Substitutions in a nanobody against a KTSC domain protein

The target is a KTSC domain-containing protein from Bacteroidota.

Target sequence: MIKHLHIIFFLFLAACNSGGSNPENADRISCGHIPENFSSYHEAISVIEKSDFKYSDDVNTTRSSWIRGARFYSCSGNEGYFIIETDNGIYIHKNMPVHVWNAFKTADSFGRFYNAYIKNNYQLLLN

Starting nanobody, numbered sequentially along the chain: QVQLQESGGGLVQAGGSLRLSCAASGNTFNLYTMGWYRQAPGKEREFVAAIGRLFGTKYADSVKGRFTISRDNAKNTVYLQMNSLKPEDTAVYYCASNRGKYWGQGTQVTVSS

Computed backbone of the complex, before any changes:
Amino acid sequence: MIKHLHIIFFLFLAACNSGGSNPENADRISCGHIPENFSSYHEAISVIEKSDFKYSDDVNTTRSSWIRGARFYSCSGNEGYFIIETDNGIYIHKNMPVHVWNAFKTADSFGRFYNAYIKNNYQLLLN
Amino acid sequence: QVQLQESGGGLVQAGGSLRLSCAASGNTFNLYTMGWYRQAPGKEREFVAAIGRLFGTKYADSVKGRFTISRDNAKNTVYLQMNSLKPEDTAVYYCASNRGKYWGQGTQVTVSS
Repeated sequence: MIKHLHIIFFLFLAACNSGGSNPENADRISCGHIPENFSSYHEAISVIEKSDFKYSDDVNTTRSSWIRGARFYSCSGNEGYFIIETDNGIYIHKNMPVHVWNAFKTADSFGRFYNAYIKNNYQLLLN
Repeated sequence: QVQLQESGGGLVQAGGSLRLSCAASGNTFNLYTMGWYRQAPGKEREFVAAIGRLFGTKYADSVKGRFTISRDNAKNTVYLQMNSLKPEDTAVYYCASNRGKYWGQGTQVTVSS
């Protein structure tokens, strides 16, 4: 009886580490406390990935020959951060409207859409 | 500029295992998609595996299920675990970033039957 309880408890703890919130986790960054500026793209991506956003979304990119994945993160639900990873590396954009994200998700070509509508817009400025 | 240094190659019998390491220097390892390529004598260099920062891995069909790529961003290191090795896996293995913009010097893997 006790052995089954320990196994179940251990398995649930391990399984919940990705989605569960710990109230004592001081490393979480909530909406309103996300830094306005960053000194590097590495810092920006790291901070955004560990921040608690009110809205987050991703898209299945298996149909793309060179896009590995993309995610959208928003506090307001109106605009947010866009992170895209390609065969070359990972890129982050700021203040991208949600309607641009929704159009990207349904684009015939993720790569052509990115190059035409996102790449040169919504720039994250470094300090 | 990125500098890449491979290690862990050697001689192994068929069915055996090796783990390759690639230590990276420079300021942008964590942003790059990293990979492994190989070149057998008399053949063109070919893709083996790649790993991104956030979104998953990619493998050549010939190594899928036998090889595993991983990365340790804190150590600026990418790994290739090679299991169930075959004589056909004999090659010089190269670490690469940005689909071959930066290359390591290569490490020899020899699989004897």

Every structure, gain, loss and neutral effect described here was computed rather than measured.

The first step changed the nanobody's Thr33 to Ser in CDR1, and the variant underperformed the starting design in silico. Neither had a reliably modelled binding position, so contacts could not explain the cost of removing a methyl group.

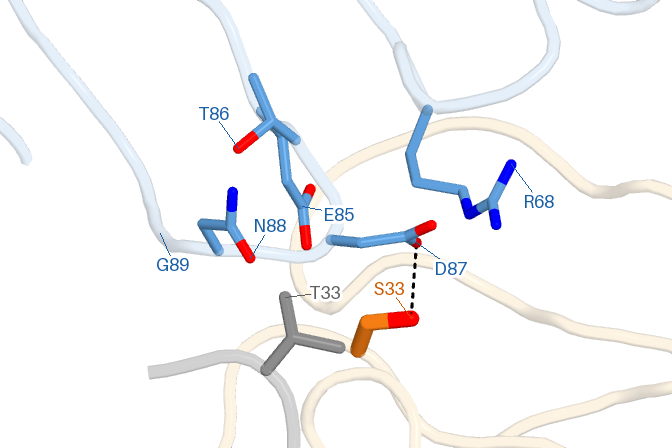
Thr33 to Ser near target residues Thr86 to Gly89, with the old side chain gray, the new one orange and the target blue. Only one of the repeated predictions is pictured each time, with dashes for its possible hydrogen bonds; the text goes by what most predictions agree on, which may be fewer bonds.

Leu54 to Phe, in CDR2, also lowered predicted affinity. The binding position remained uncertain, leaving the cause unknown, and the starting design stayed the baseline.

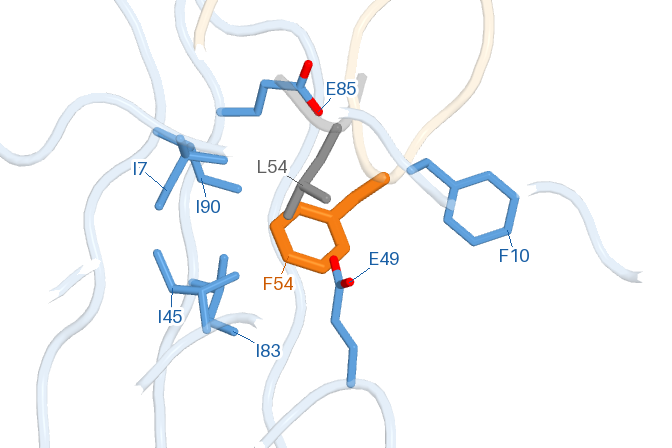
Leu54 to Phe, with the target's Glu49, Ile83 and Ile90.

With Asn98 to Gly in CDR3, the modelled interface improved greatly, and this became the baseline. The nanobody now took a well-defined position, although Gly98 only grazed the target's Asp87 and Asn88. Losing the side chain may have made room beside that target loop or let CDR3 bend differently.

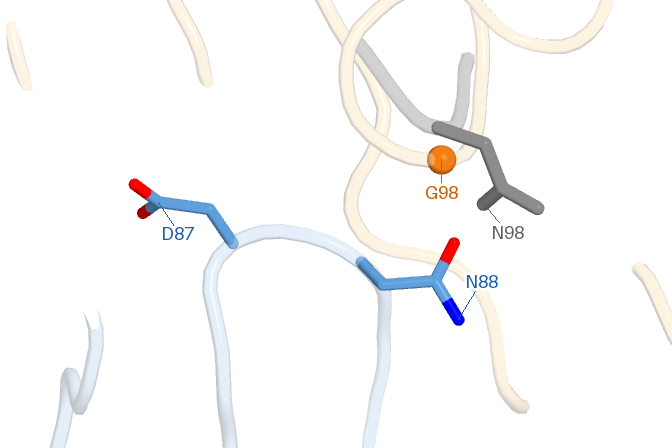
Asn98 to Gly beside the target's Asp87 and Asn88.

Leu31 to Arg, in CDR1, underperformed by a wide margin in silico. The leucine had rested against the target's Tyr41 and Ile90, with a backbone hydrogen bond to the latter. Arginine left no dependable pose, probably because a long, charged side chain suits that hydrophobic patch poorly.

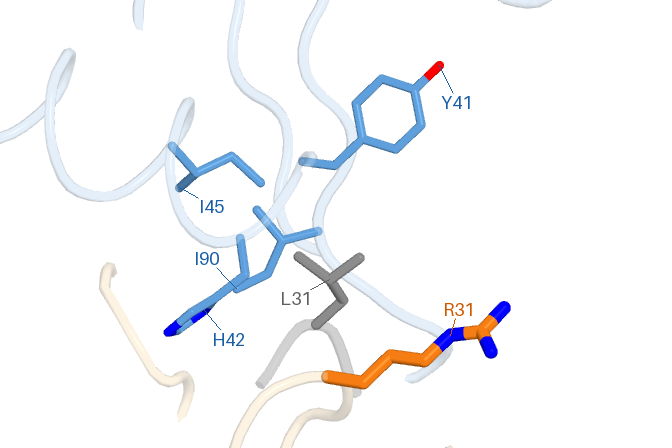
Leu31 to Arg, with the target's Tyr41, His42, Ile45 and Ile90.

Arg53 to Thr, in CDR2, left predicted affinity about the same and was not adopted. Threonine kept the backbone hydrogen bond to the target's Glu85 and the packing on Ile90. The arginine's bond to target Ser46 disappeared, as did the contact between nanobody Leu31 and target Ile90, apparently at little cost.

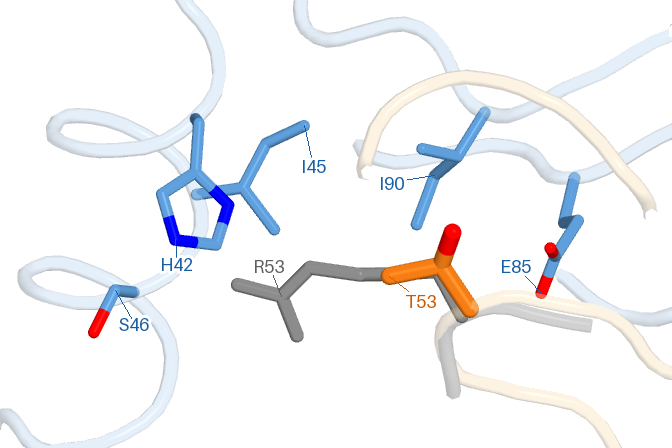
Arg53 to Thr, with the target's Ser46, Glu85 and Ile90.

The next step combined Gly26 to Tyr, Gly52 to Phe and Leu54 to Tyr. It outperformed the baseline in silico, and all three were carried forward. Tyr26 packed against and hydrogen-bonded to the target's His42, where glycine had made no lasting contact. Phe52 turned a glancing approach to target Arg68 and Glu85 into packing. Tyr54 kept leucine's contacts with target Glu49, Glu85 and Ile90, reached Arg71 and Ile83, and hydrogen-bonded to Glu49.

Elsewhere, the nanobody's Thr33 gained a bond to the backbone of target Asp87, while its Arg53 let go of Ser46 and its Leu31 stopped packing on Ile90. The larger rings plausibly covered more surface, but no single substitution could be credited.

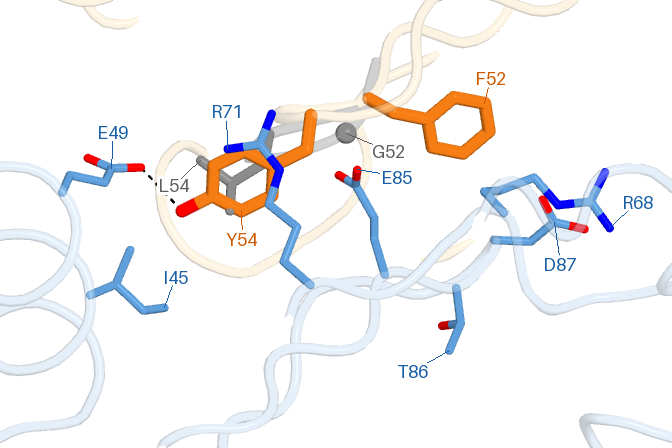
Leu54 to Tyr and Gly52 to Phe, with the target's Glu49, Arg68, Arg71 and Glu85.

The modelled interface deteriorated with Phe55 to Thr in CDR2. The ring had lain across the target's Arg68, Gly69, Ala70, Arg71 and Glu85, and the residue's backbone had bonded to Glu85. Threonine held only Arg68, seemingly too small to span this stretch of strand. A new salt bridge from nanobody Arg99 to target Asp87 did not make up the loss.

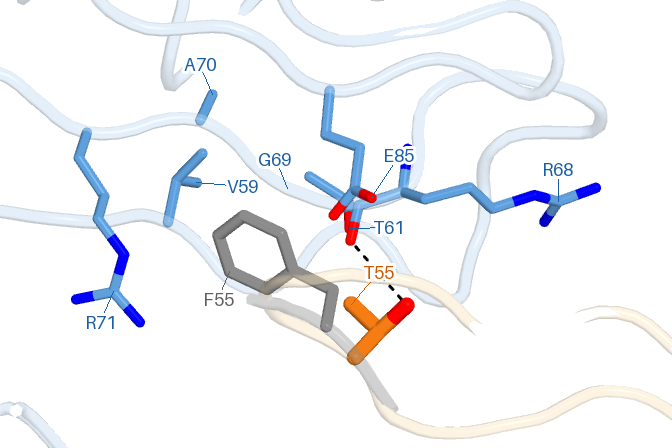
Phe55 to Thr beside the target's Arg68 to Arg71 and Glu85.

Predicted affinity was far lower after Phe52 to Ile. Phenylalanine had packed on the target's Arg68 and Glu85, whereas the isoleucine variant could not be placed with confidence. Both residues are hydrophobic, so shape probably mattered: a flat ring can lie along such long side chains more easily than a branched group.

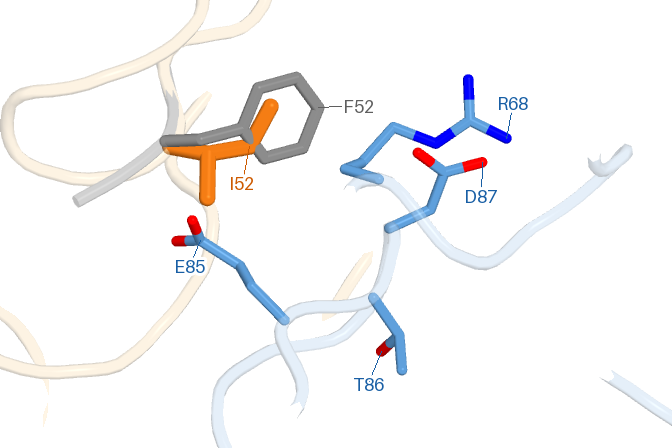
Phe52 to Ile, laid onto the earlier pose, with the target's Arg68 and Glu85.

Phe55 to Asn underperformed badly in silico. Of the ring's many target partners, asparagine merely brushed Arg68, and the pose shifted. The nanobody's Tyr54, Gly56 and Arg99 found new contacts, but its Tyr26 and Asn30 stopped packing on target His42, and Leu31 left target Tyr41. A change in CDR2 thus appeared to loosen CDR1 too.

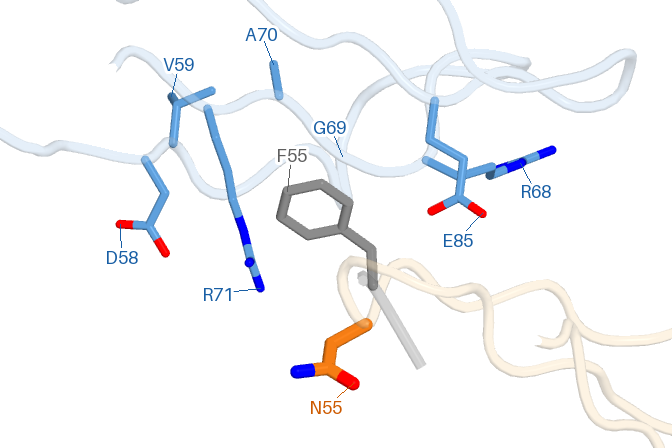
Phe55 to Asn, with the target's Arg68 to Arg71 and Glu85.

Together, Tyr26 to Thr, Tyr32 to Arg and Tyr54 to Pro made the modelled interface deteriorate sharply. No reliable pose remained. Tyr26 had held the target's His42 and Tyr54 the patch around Glu49, while Tyr32 had only skimmed Asn88 and Gly89. Proline also lacks the backbone NH that may have bonded to target Glu85, though the three effects could not be separated.

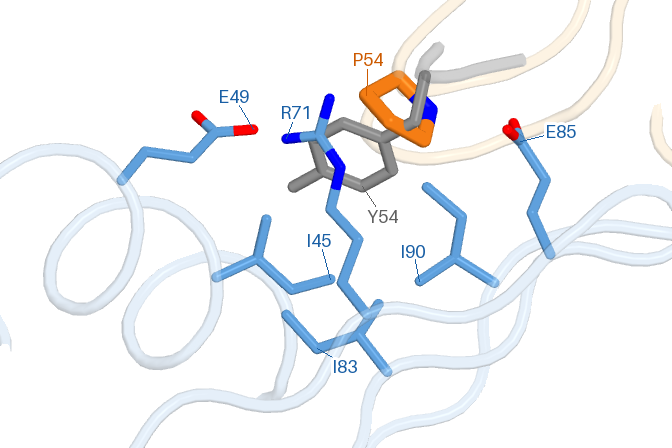
Tyr54 to Pro, laid onto the earlier pose, with the target's Glu49, Arg71, Glu85 and Ile90.

Leu31 to Asn gave much lower predicted affinity. The packing on target Tyr41 and the backbone bond to Ile90 gave way to faint contact with Asn88, Gly89 and Ile90, and nanobody Thr33 stopped packing on target Asp87. Asparagine is close to leucine in size, so, as with arginine, polarity was the likely problem.

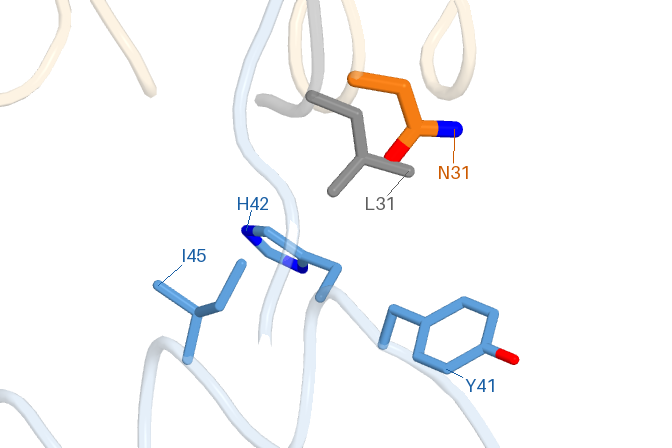
Leu31 to Asn, with the target's Tyr41, His42 and Ile45.

Arg53 to Thr was then tried on the newer baseline, where it underperformed heavily in silico. Here the arginine had formed a salt bridge with the target's Glu49, alongside its contacts with Glu85 and Ile90, and threonine left the pose unresolved. The once neutral substitution had probably become costly because the arginine now had a charged partner.

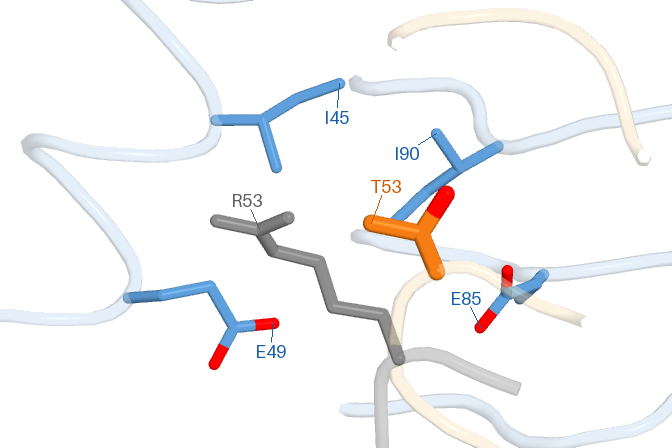
Arg53 to Thr, with the target's Glu49, Glu85 and Ile90.

After Ile51 to Val in CDR2, the modelled interface improved, making this the new baseline. Neither residue made steady contact with the target. However, the nanobody's Asn27 and Leu31 now packed on target His42, and Tyr26 bonded to that residue's backbone. The smaller side chain may have let the loops settle differently, but its own contacts offered no explanation.

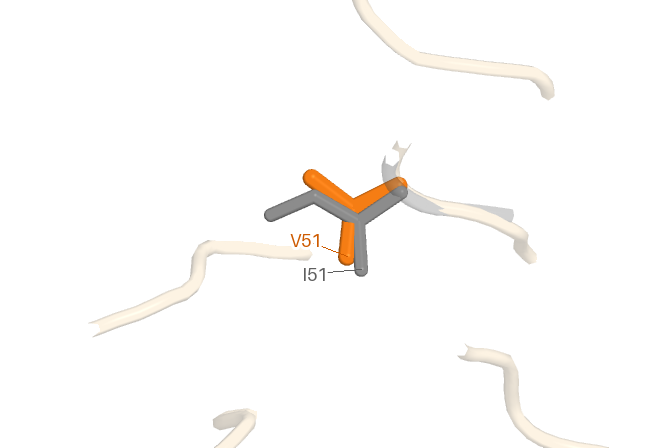
Ile51 to Val, with no target residue close enough to be drawn.

Phe55 to Tyr lowered predicted affinity steeply. Phenylalanine's packing had by now extended to the target's Asp58, yet one added hydroxyl left no trustworthy pose. The site may lack room for that group or a partner to satisfy it.

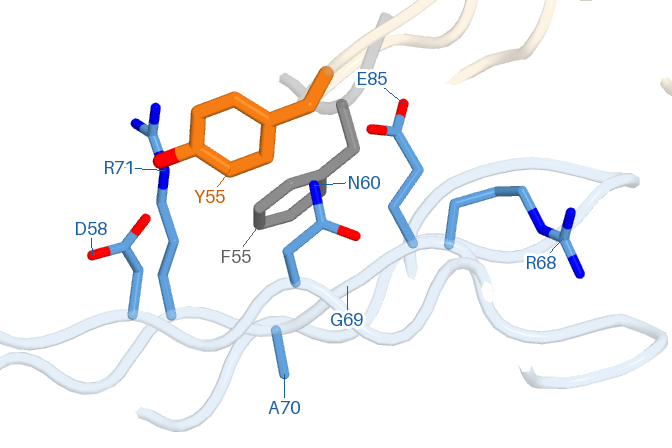
Phe55 to Tyr, laid onto the earlier pose, with the target's Asp58, Arg68 to Arg71 and Glu85.

A variant carrying Asn30 to Glu, Tyr54 to Trp and Phe55 to Ile underperformed in silico. Glu30 added a hydrogen bond to target His42, Trp54 kept most of tyrosine's contacts, including the bond to target Glu49, and nanobody Arg53 reached target Ile45. Ile55 retained its backbone bond to target Glu85 but packed only on Arg68, while nanobody Tyr26 and Asn27 lost hold of His42. The shrunken footprint at position 55 echoed earlier losses, though it was not isolated here.

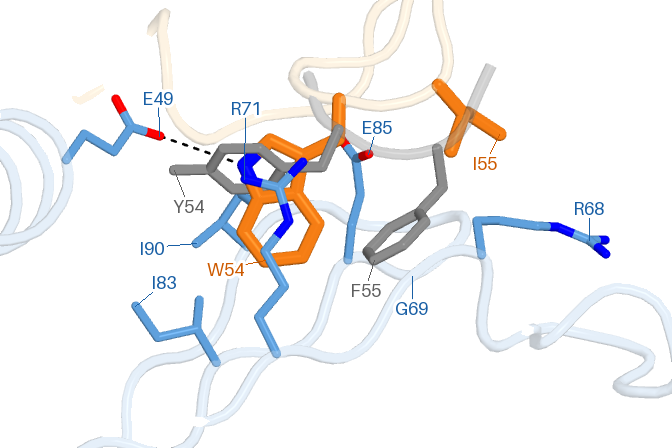
Tyr54 to Trp and Phe55 to Ile, with the target's Glu49, Arg68, Arg71 and Glu85.

Predicted affinity was also lower with Tyr26 to Phe, Leu31 to Val and Tyr32 to Ser. Phe26 still packed on target His42 but had no hydroxyl to bond to its backbone. The shorter Val31 kept His42 and the backbone bond to target Ile90 but no longer reached Tyr41 or Ile45. Ser32, like tyrosine, hardly met the target. Either of the first two changes could have contributed.

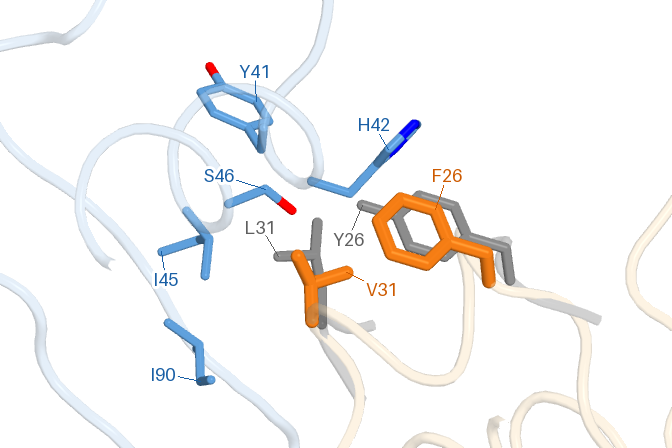
Leu31 to Val and Tyr26 to Phe, with the target's Tyr41, His42 and Ile45.

Phe55 to Asp caused a large deterioration in the modelled interface. Aspartate formed a salt bridge with target Arg68 but gave up the ring's other contacts. Nanobody Tyr54 picked up target Gly69, while Tyr26 lost its bond to target His42 and Asn27 its packing there. One charge pair was apparently a poor trade for broad packing.

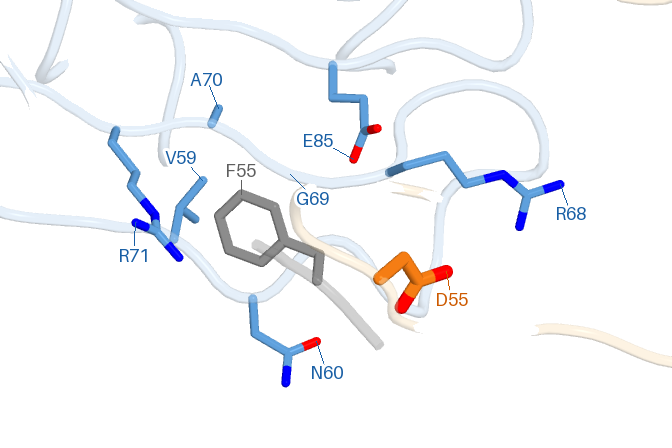
Phe55 to Asp, with the target's Arg68 to Arg71 and Glu85.

Combining Asn30 to Asp, Thr33 to Gly and Tyr54 to Leu gave far lower predicted affinity. Asp30 swapped packing on target His42 for a hydrogen bond. Thr33 had bonded to the backbone of target Thr86, Asp87, Asn88 and Gly89, and glycine kept none of this. Leu54 lost target Glu49, and nanobody Tyr26 and Asn27 came away from His42. With so much lost at once, no one substitution could be blamed.

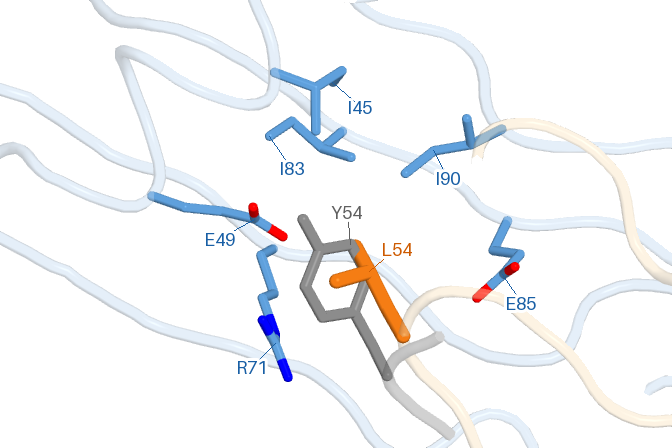
Tyr54 to Leu, with the target's Glu49, Arg71, Glu85 and Ile90.

The best design overall was the baseline reached with Ile51 to Val, which also carried Asn98 to Gly, Gly26 to Tyr, Gly52 to Phe and Leu54 to Tyr. It far outperformed the start in silico and had a confidently modelled interface.

Final sequence: QVQLQESGGGLVQAGGSLRLSCAASYNTFNLYTMGWYRQAPGKEREFVAAVFRYFGTKYADSVKGRFTISRDNAKNTVYLQMNSLKPEDTAVYYCASGRGKYWGQGTQVTVSS

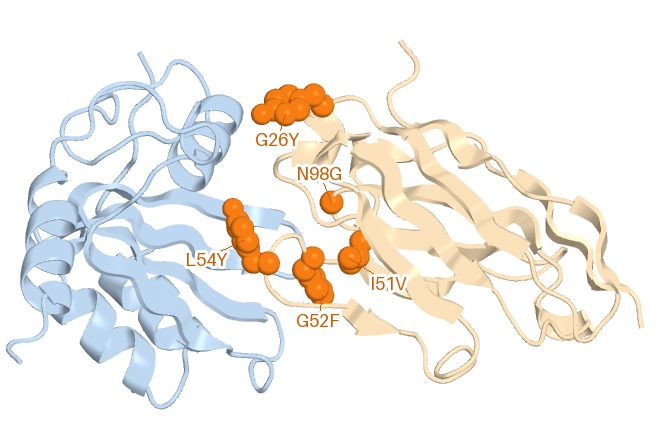
The whole final complex, with the target pale blue, the nanobody pale orange and side chains that differ from the start as orange spheres.

The predictions favor a binder whose CDR2 lays flat rings against the target's strands: Phe52 on Arg68 and Glu85, and Phe55 across Arg68 to Arg71. Between them, Arg53 and Tyr54 offer a positive charge and a hydrogen-bond donor to target Glu49, while the loop's backbone bonds to Glu85. In CDR1, they favor hydrophobic Leu31 against target Tyr41 and Ile45, Tyr26 at His42, and Thr33 bonding to the target's loop from Thr86 to Gly89. Glycine at nanobody position 98 and valine at 51 seem to help indirectly.

The changes to avoid, by these predictions, are polar or charged residues at nanobody position 31, isoleucine at 52, losing Arg53 once it pairs with target Glu49, and replacing Phe55, even with tyrosine.